# Designing a minibinder against a Bacillales kinase-domain protein

The target was a phosphoribulokinase/uridine kinase domain-containing protein from Bacillales.

Target sequence: MIKRPRVLSVSGVSGGGKTTTIKHLIHRLDHAQALYFDDYEFENCPDICDWVEEGADYNAWVLSPLITDIQLLLKDQSLDYIVLDYPFAYLNDAVRNFIDLAFYIDTPLDIAMARRILRNEQKHAMHELQSDLKNYLARGRAAYLEMVKTVKTNSDVIIQGDLPTDLIVDRMIEELQKSAV

Starting minibinder: MRIFIDIYAKNKEELKNFRKKWEEIVPIVVLPQDYKGGKIKGLSIVDDLEEAKKLVKKAIEEGFEVEVEIRE

Backbone model:
């Protein structure tokens, strides 16, 4: 049996609970390592809102630094899992062939937006939060809708995102056990 | 033969700067978790002993803590 880590993708809208879910999942899995999309600086990174309005070309993203790190971790035979906090599921051609299973955390958009605002309240003045909400209504909501329309439907496993984190992780582990062959 | 090289730094910026010097020769992933009292870990996995020796020497010279593990 050729042994290499299984690569899991976890997507969902901002505020949907991806980061918390991944931290709990890593803790419950044996020999797992996470990589987070937001930790990278990508060259010629598109503005999200412009990108969505121009047709959401998932191959416009050049993800070389993330790919290099995935390839390096794939050499570590002591790992069973590589978990990607990663927004595109199988839609980017350069990354898709690394991914063995794509999860989408399906948090209702109102809940995700409320969670995002509550998280940011500790860090921002009221006028910054008001500006963020105005920007969301003007342009940002379209990005949330693009995730639901395209990324969710492209994913293998849809997990209800308004469950307690432990239950979300339980369902992810059940799906991993089903696909362990 | 695979040689696992762990490089520990006080912060991500210090390690990212070191990685920039070497990424054309030996890839180094900066791992997102905190290790041992809040240190940041970089990982490289190489098959070439001479490349491993160069990376280890340079990391030590720049003041990083280094751990090496050889796996068959």
């Amino acid at each position: 049996m050729i042994k290499r880590p299984r690569v899991l993708s976890v997507s969902g809208v901002s505020g949907g609970g991806k980061t918390t879910t991944i931290k709990h999942l890593i803790h419950r899995l044996d020999h797992a390592q996470a990589l987070y999309f937001d930790d990278y600086e990508f060259e010629n990174c598109p503005d999200i809102c412009d990108w969505v309005e121009e047709g959401a070309d998932y191959n416009a993203w050049v993800l070389s630094p993330l790919i290099t790190d995935i390839q390096l971790l794939l050499k570590d035979q002591s790992l069973d899992y590589i978990v990607l906090d990663y927004p595109f599921a199988y839609l980017n051609d350069a990354v898709r062939n690394f991914i063995d299973l794509a999860f989408y955390i399906d948090t209702p958009l109102d809940i995700a937006m409320a969670r995002r605002i509550l998280r940011n309240e500790q860090k921002h003045a009221m006028h910054e939060l008001q500006s963020d909400l105005k920007n969301y209504l003007a342009r940002g909501r379209a990005a949330y809708l693009e995730m639901v329309k395209t990324v969710k439907t492209n994913s293998d496993v849809i997990i209800q995102g308004d469950l307690p984190t432990d239950l979300i992780v339980d369902r992810m582990i059940e799906e991993l056990q089903k696909s362990a062959v | 033969m695979r040689i696992f090289i762990d490089i520990y730094a006080k912060n991500k910026e210090e390690l990212k700067n070191f990685r920039k010097k070497w990424e054309e020769i030996v890839p180094i992933v900066v791992l997102p978790q905190d290790y041992k009292g809040g240190k940041i870990k970089g990982l490289s996995i190489v098959d070439d002993l001479e490349e491993a020796k160069k990376l280890v020497k340079k990391a030590i010279e720049e003041g990083f803590e280094v751990e090496v593990e050889i796996r068959e």

Every structure and outcome here reflects how a computer model saw the interface, and none was measured in a laboratory.

## The loops flanking strand 2

The first design changed the binder's phenylalanine 4 to histidine and proline 27 to threonine, and it was expected to be a weaker binder than the starting sequence. On strand 1, His4 rested against target Asp76, as Phe4 had. In the loop before strand 2, Thr27 kept the proline's contact with target Leu72 and also reached target Thr68. The contacts did not explain the decline, and either substitution could have caused it. The starting sequence remained the running best.

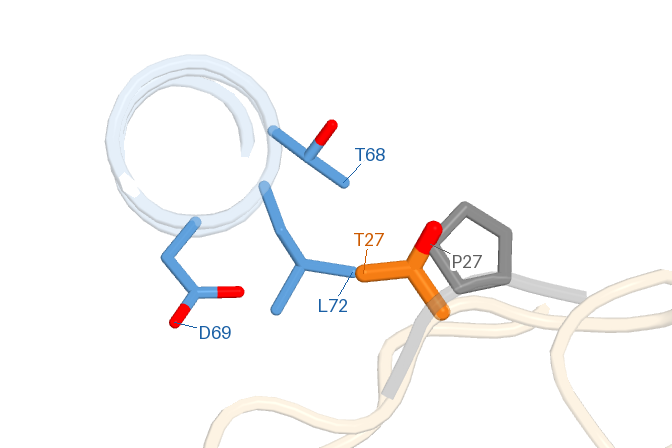
Proline 27 to threonine near target Thr68, Asp69 and Leu72, with the old side chain in gray, the new one in orange and target residues in blue. In every panel, a dashed line is a polar contact in that particular model; the description keeps to bonds found in a majority of the models.

Changing proline 32 to alanine and arginine 71 to phenylalanine gave what was expected to be a much weaker binder. The model could no longer place it reliably on the target. Pro32, in the loop after strand 2, had lain against target Tyr36, while Arg71 on strand 5 had formed a salt bridge with target Asp76 and a hydrogen bond with target Ser78. Alanine offers less surface and rigidity than proline, and phenylalanine can make neither polar interaction, so both substitutions may have contributed.

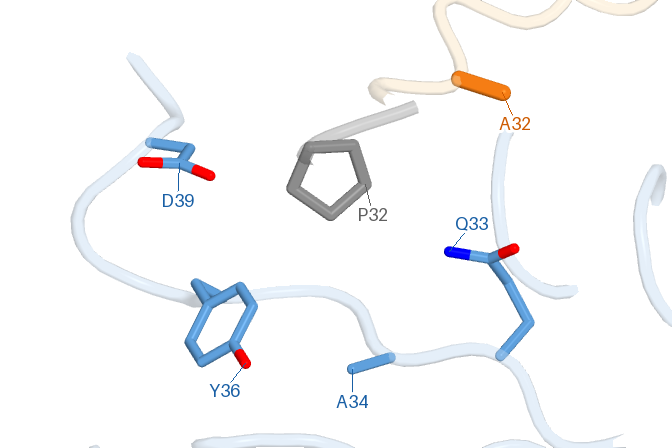
Proline 32 to alanine, overlaid on the earlier design's pose, with target Gln33, Ala34, Tyr36 and Asp39.

With isoleucine 28 changed to tyrosine, the next design was expected to be a far weaker binder, and its position on the target became uncertain. Ile28 had only grazed target Asp69 and Leu72, so there was little direct contact to lose. A large aromatic ring may instead have crowded the interface or distorted the binder's loop.

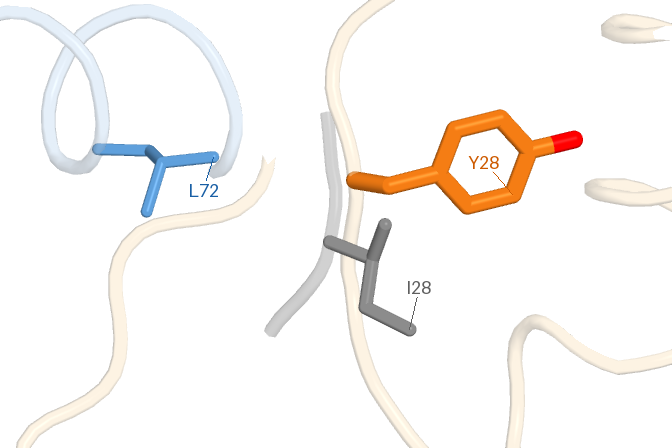
Isoleucine 28 to tyrosine beside target Leu72.

## The strands facing the target

Arginine 2 to lysine and leucine 31 to phenylalanine together produced a design expected to be a weaker binder. On strand 1, Lys2 preserved the arginine's hydrogen bond to the backbone of target Lys75 but no longer lay against that residue. On strand 2, Phe31 touched target Gln33, as the leucine had, and extended to target Leu73. Nearby, the hydrogen bond between binder Gln33 and target Gln33 disappeared. The larger ring may have displaced the neighbouring loop, although its effect was not separated from that of Lys2.

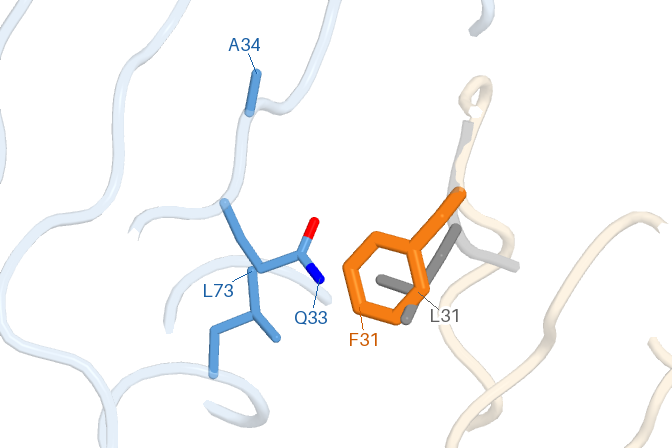
Leucine 31 to phenylalanine with target Gln33, Ala34 and Leu73.

A design with phenylalanine 4 changed to tyrosine and leucine 43 to valine was expected to be a much weaker binder. No dependable arrangement of the complex emerged. Phe4 had sat against target Asp76, and Leu43, on strand 4, against target Leu72. Tyrosine adds a hydroxyl that needs room and a polar partner, while valine shortens a hydrophobic side chain. Either could have disturbed the fit of the sheet against the target.

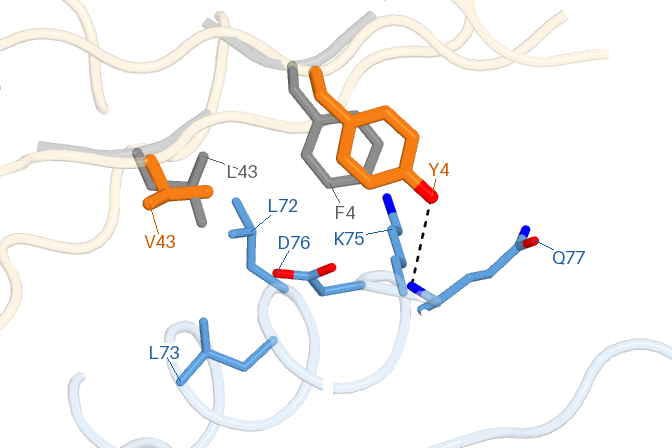
Phenylalanine 4 to tyrosine and leucine 43 to valine, with target Leu72, Leu73, Lys75, Asp76 and Gln77.

After the single substitution of leucine 31 to isoleucine, the design was expected to be a far weaker binder. Leu31 had rested on target Gln33, whereas the isoleucine variant had no well-defined placement. The two side chains are equally large and similarly hydrophobic, but isoleucine branches closer to the backbone. Shape therefore seemed to matter here, which would also fit the earlier result with phenylalanine.

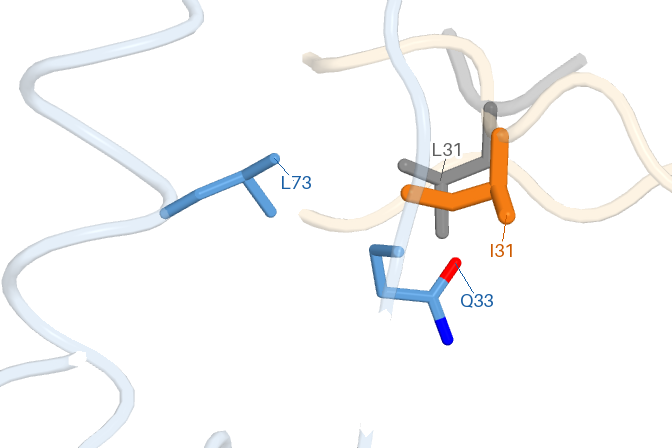
Leucine 31 to isoleucine near target Gln33 and Leu73.

## Helix 1, the sheet and the adjoining loops

Changing lysine 12 to asparagine yielded a design expected to be a weaker binder. Lys12, on helix 1, had just brushed target Asp39, and Asn12 made no lasting contact with the target. A new hydrogen bond from binder Tyr35 to target Gln33 did not make up the difference. Lysine's reach and positive charge probably suited the acidic aspartate better than a short, neutral amide did.

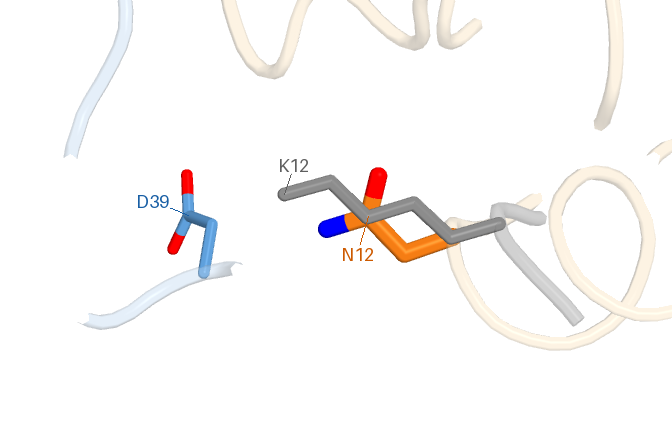
Lysine 12 to asparagine with target Asp39.

Leucine 43 to valine was then tried alone, and this design was expected to be a weaker binder than the running best. The leucine had sat firmly against target Leu72, which the shorter valine hardly reached. Two hydrogen bonds also vanished, from binder Gln33 to target Gln33 and from binder Arg71 to target Ser78. This suggested that the hydrophobic contact helped seat the whole binder. The decline was smaller than when Tyr4 accompanied Val43, implying that the tyrosine had added a cost in that pairing.

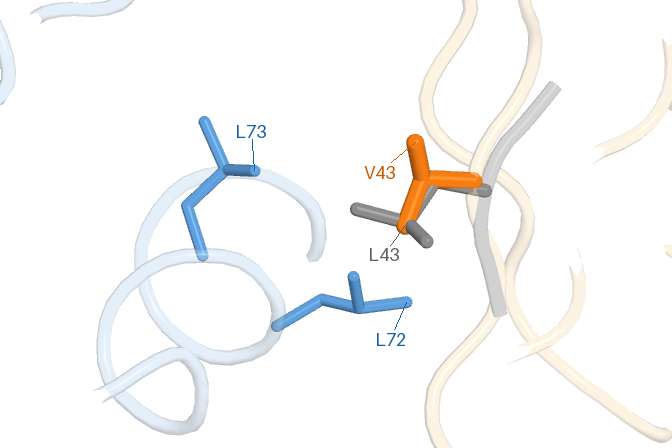
Leucine 43 to valine beside target Leu72 and Leu73.

The design combining isoleucine 28 to serine with tyrosine 35 to valine was expected to be a much weaker binder, and the model found no convincing way to dock it. Both original residues had been marginal contacts, Ile28 with target Asp69 and Leu72, and Tyr35, on strand 3, with target Gln33. Their bulk may have supported the binder's own structure, but the contacts did not show which substitution mattered more.

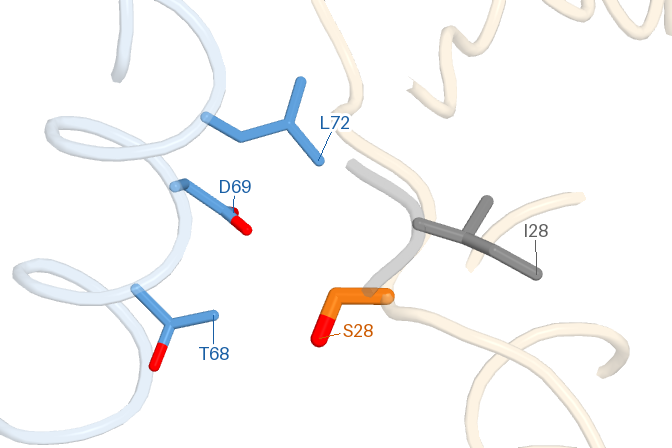
Isoleucine 28 to serine with target Thr68, Asp69 and Leu72.

Phenylalanine 4 to methionine, paired with glutamine 33 to aspartate, led to a design expected to be a weaker binder. Met4 maintained the contact with target Asp76. Binder Asp33 gave up the glutamine's hydrogen bond to target Gln33 and only skimmed target Lys23, Ile26, Ala34 and Tyr36. The lost bond or the lost aromatic ring could have been responsible. None of the substitutions so far was carried forward.

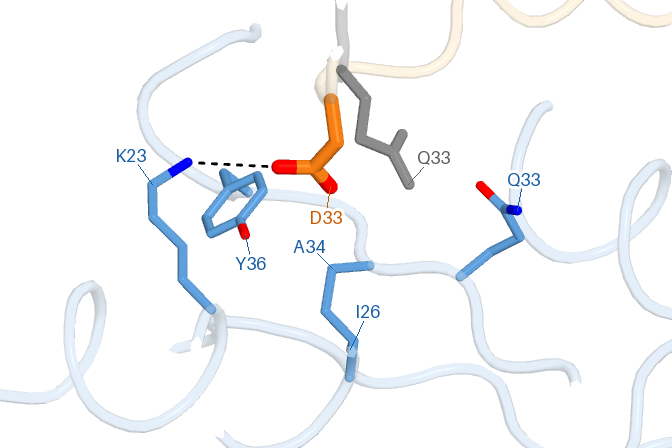
Glutamine 33 to aspartate among target Lys23, Ile26, Gln33, Ala34 and Tyr36.

## The loops around positions 27, 33 and 47

When valine 26 was changed to alanine and proline 27 to threonine, the design was expected to be a stronger binder, and it became the running best. Neither residue at position 26 made steady contact with the target. Thr27 again added target Thr68 to the existing contact with target Leu72, and binder Tyr35 gained a hydrogen bond to target Gln33. Threonine's methyl and hydroxyl groups plausibly suited this partly hydrophobic, partly polar patch. Since Thr27 was also in the first design, the opposite outcomes pointed to a cost from His4, a benefit from Ala26, or both.

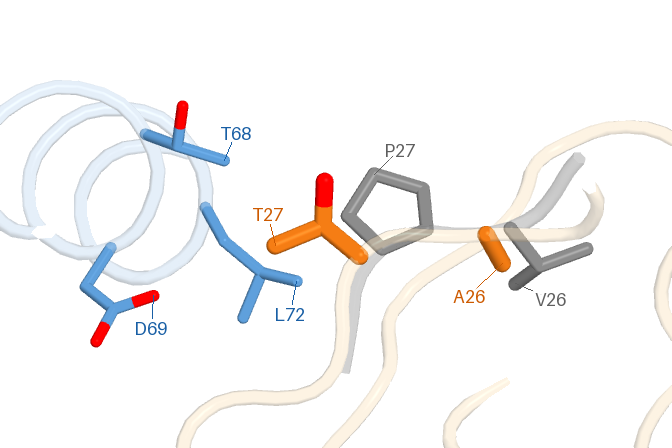
Proline 27 to threonine and valine 26 to alanine, with target Thr68, Asp69 and Leu72.

Building on that sequence, glutamine 33 to aspartate and aspartate 34 to serine gave a design expected to be a stronger binder still. Both substitutions were carried forward. In the previous running best, binder Gln33 had only lightly touched target Ile26 and Gln33, whereas Asp33 now formed a hydrogen bond with target Gln33. Position 34, on strand 3, had no steady target contact before or after. The pair in effect moved a negative charge one residue along. Unlike the earlier Asp33 design, this one avoided adjacent aspartates and retained Phe4, and either difference may have helped, as may the altered loop at positions 26 and 27.

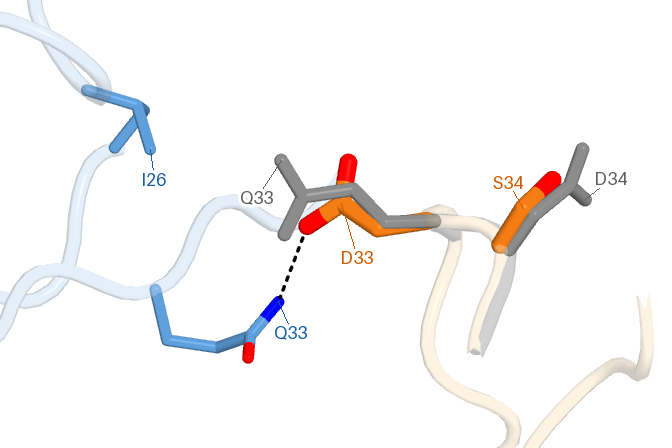
Glutamine 33 to aspartate and aspartate 34 to serine, with target Ile26 and Gln33.

With aspartate 47 changed to glutamate, the design was expected to be a stronger binder and took over as the running best. This loop position made no regular contact with the target in either form, yet the interface shifted elsewhere. Binder Lys16 came to rest against target Asp39, and binder Asp33 formed a salt bridge with target Lys23 and settled against target Ile26. The hydrogen bond from binder Tyr35 to target Gln33 was lost. The new contacts may account for the gain, but how the longer side chain brought them about was unclear.

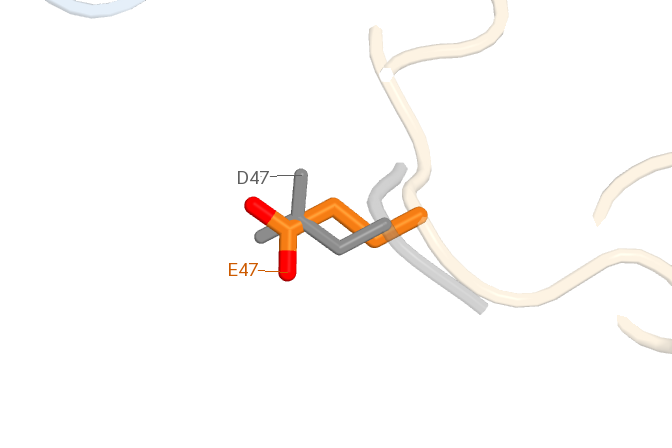
Aspartate 47 to glutamate, with no target residue close enough to be drawn.

## Helix 1 and the surface around target Leu72

Lysine 12 to arginine resulted in a design expected to be a weaker binder than the running best. By this stage Lys12 formed a salt bridge with target Asp39, but Arg12 held no steady contact with the target. Binder Lys16 also lost its contact with target Asp39, and binder Asp33 lost those with target Lys23 and Ile26. Together with the asparagine result, this suggested that the site needed lysine's particular length and compact charged tip, and that positive charge alone was not enough.

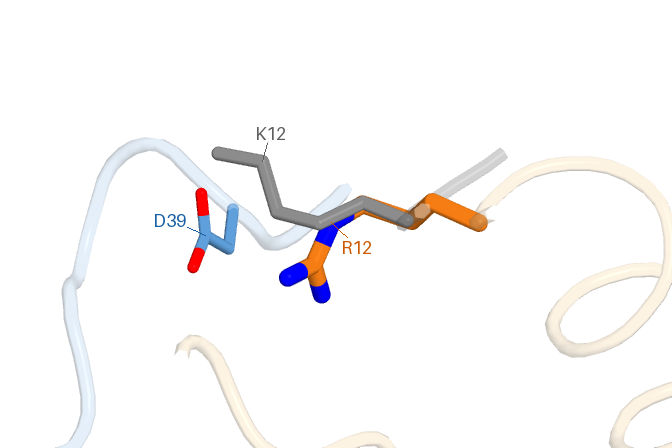
Lysine 12 to arginine with target Asp39.

A design carrying threonine 27 to isoleucine and serine 44 to phenylalanine was expected to be a far weaker binder. Its placement on the target could not be trusted. Thr27 had lain against target Thr68 and Leu72, and Ser44, on strand 4, had only just reached target Leu72. Both replacements were larger and more hydrophobic, so one or both may have overfilled the space around that leucine.

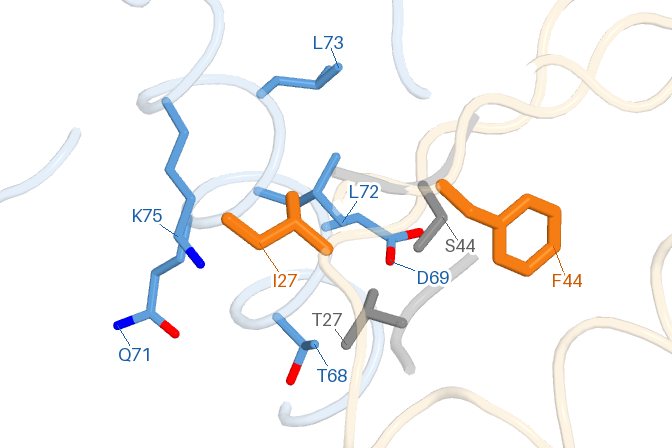
Threonine 27 to isoleucine and serine 44 to phenylalanine, overlaid on the earlier design's pose, with target Thr68, Asp69, Gln71, Leu72, Leu73 and Lys75.

Changing phenylalanine 4 to leucine and leucine 43 to phenylalanine made a design expected to be a much weaker binder. Leu4 retained only a faint contact with target Asp76, while Phe43 spread beyond target Leu72 to target Leu73 and Asp76. The salt bridge from binder Arg71 to target Asp76 broke, and binder Lys16 lost its contact with target Asp39. The ring at position 43 may have intruded on the salt bridge, or removing the ring at position 4 may have left it unsupported. Either way, touching more target residues did not mean a better fit.

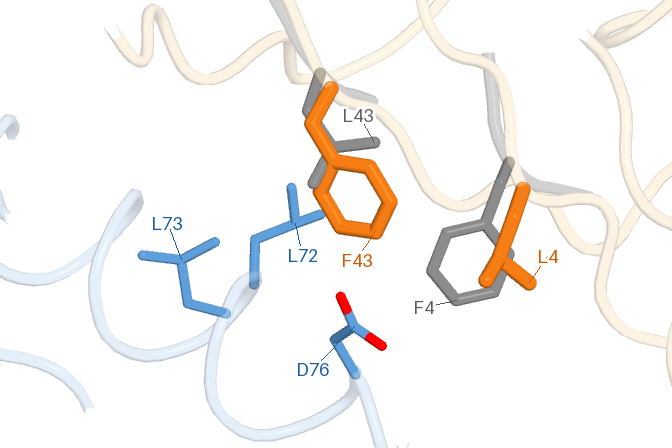
Leucine 43 to phenylalanine and phenylalanine 4 to leucine, with target Leu72, Leu73 and Asp76.

With arginine 19 changed to tyrosine and threonine 27 to asparagine, the design was expected to be a far weaker binder, and the model did not settle on a reliable complex. In the running best, Arg19 on helix 1 formed a salt bridge with target Asp69, which neutral tyrosine could not reproduce. Asparagine also lacks the methyl group that probably helped Thr27 sit against target Thr68 and Leu72. The two effects could not be separated.

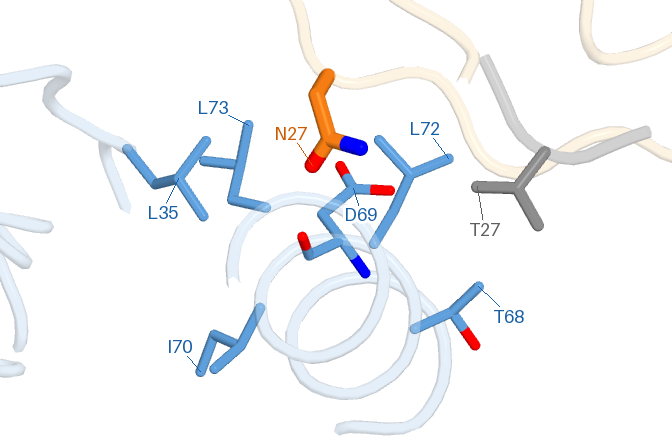
Threonine 27 to asparagine, overlaid on the earlier design's pose, with target Leu35, Thr68, Asp69, Ile70, Leu72 and Leu73.

Arginine 2 to leucine, together with isoleucine 28 to valine, gave a design expected to be a stronger binder, and it became the running best. Leu2 gave up the arginine's hydrogen bond to the backbone of target Lys75 and only grazed that residue. Val28 lost the isoleucine's slight contact with target Asp69, while binder Lys12 gained closer packing against target Asp39. These contacts did not readily explain the improvement. Removing a positive charge beside target Lys75 may have helped, as may trimming position 28 while keeping it branched and hydrophobic.

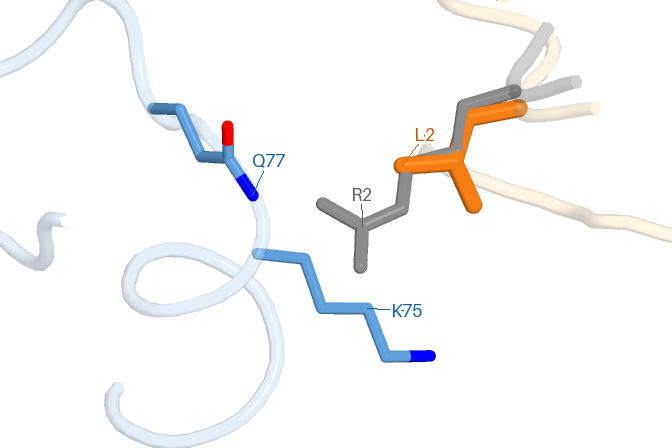
Arginine 2 to leucine near target Lys75 and Gln77.

## What the target wants from a binder

That last design was the best overall. It was expected to be a much stronger binder than the starting sequence, and its interface was modelled with confidence. It carried Leu2, Ala26, Thr27, Val28, Asp33, Ser34 and Glu47.

Final sequence: MLIFIDIYAKNKEELKNFRKKWEEIATVVVLPDSYKGGKIKGLSIVEDLEEAKKLVKKAIEEGFEVEVEIRE

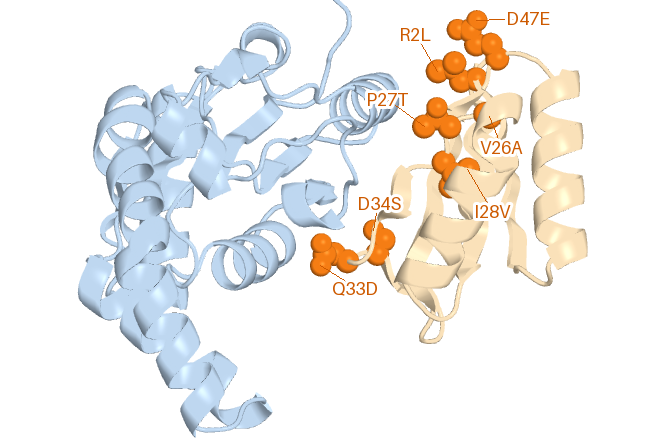
The whole final complex, with the target in pale blue, the binder in pale orange and the side chains that differ from the start as orange spheres.

The predictions favored a closely fitted, mostly hydrophobic patch around target Leu72, supplied by binder Thr27, Val29, Leu43 and Ile45. Beside it, binder Leu31 lay against target Gln33 and Leu73, Pro32 against target Tyr36, and Phe4 against target Asp76. Leucine was preferred at positions 31 and 43, where single substitutions to side chains branching near the backbone were unfavorable. Every design that replaced Phe4 fared worse, although each carried a second substitution.

Around this patch, the predictions favored complementary charges. Binder Lys12 and Lys16 met target Asp39, binder Arg19 paired with target Asp69, and binder Arg71 with target Asp76. Binder Asp33 paired with target Lys23, touched target Ile26 and hydrogen-bonded to target Tyr36, while its neutral neighbour Ser34 now bonded to target Gln33. Position 2 needed no positive charge, and glutamate was preferred to aspartate at position 47 despite lying away from the interface.

The modelled results argued against an aromatic ring at position 28 and against replacing Lys12, even with arginine. Less directly, because the evidence came from paired substitutions, they discouraged adding bulk around target Leu72 or removing the arginines that paired with the target's aspartates.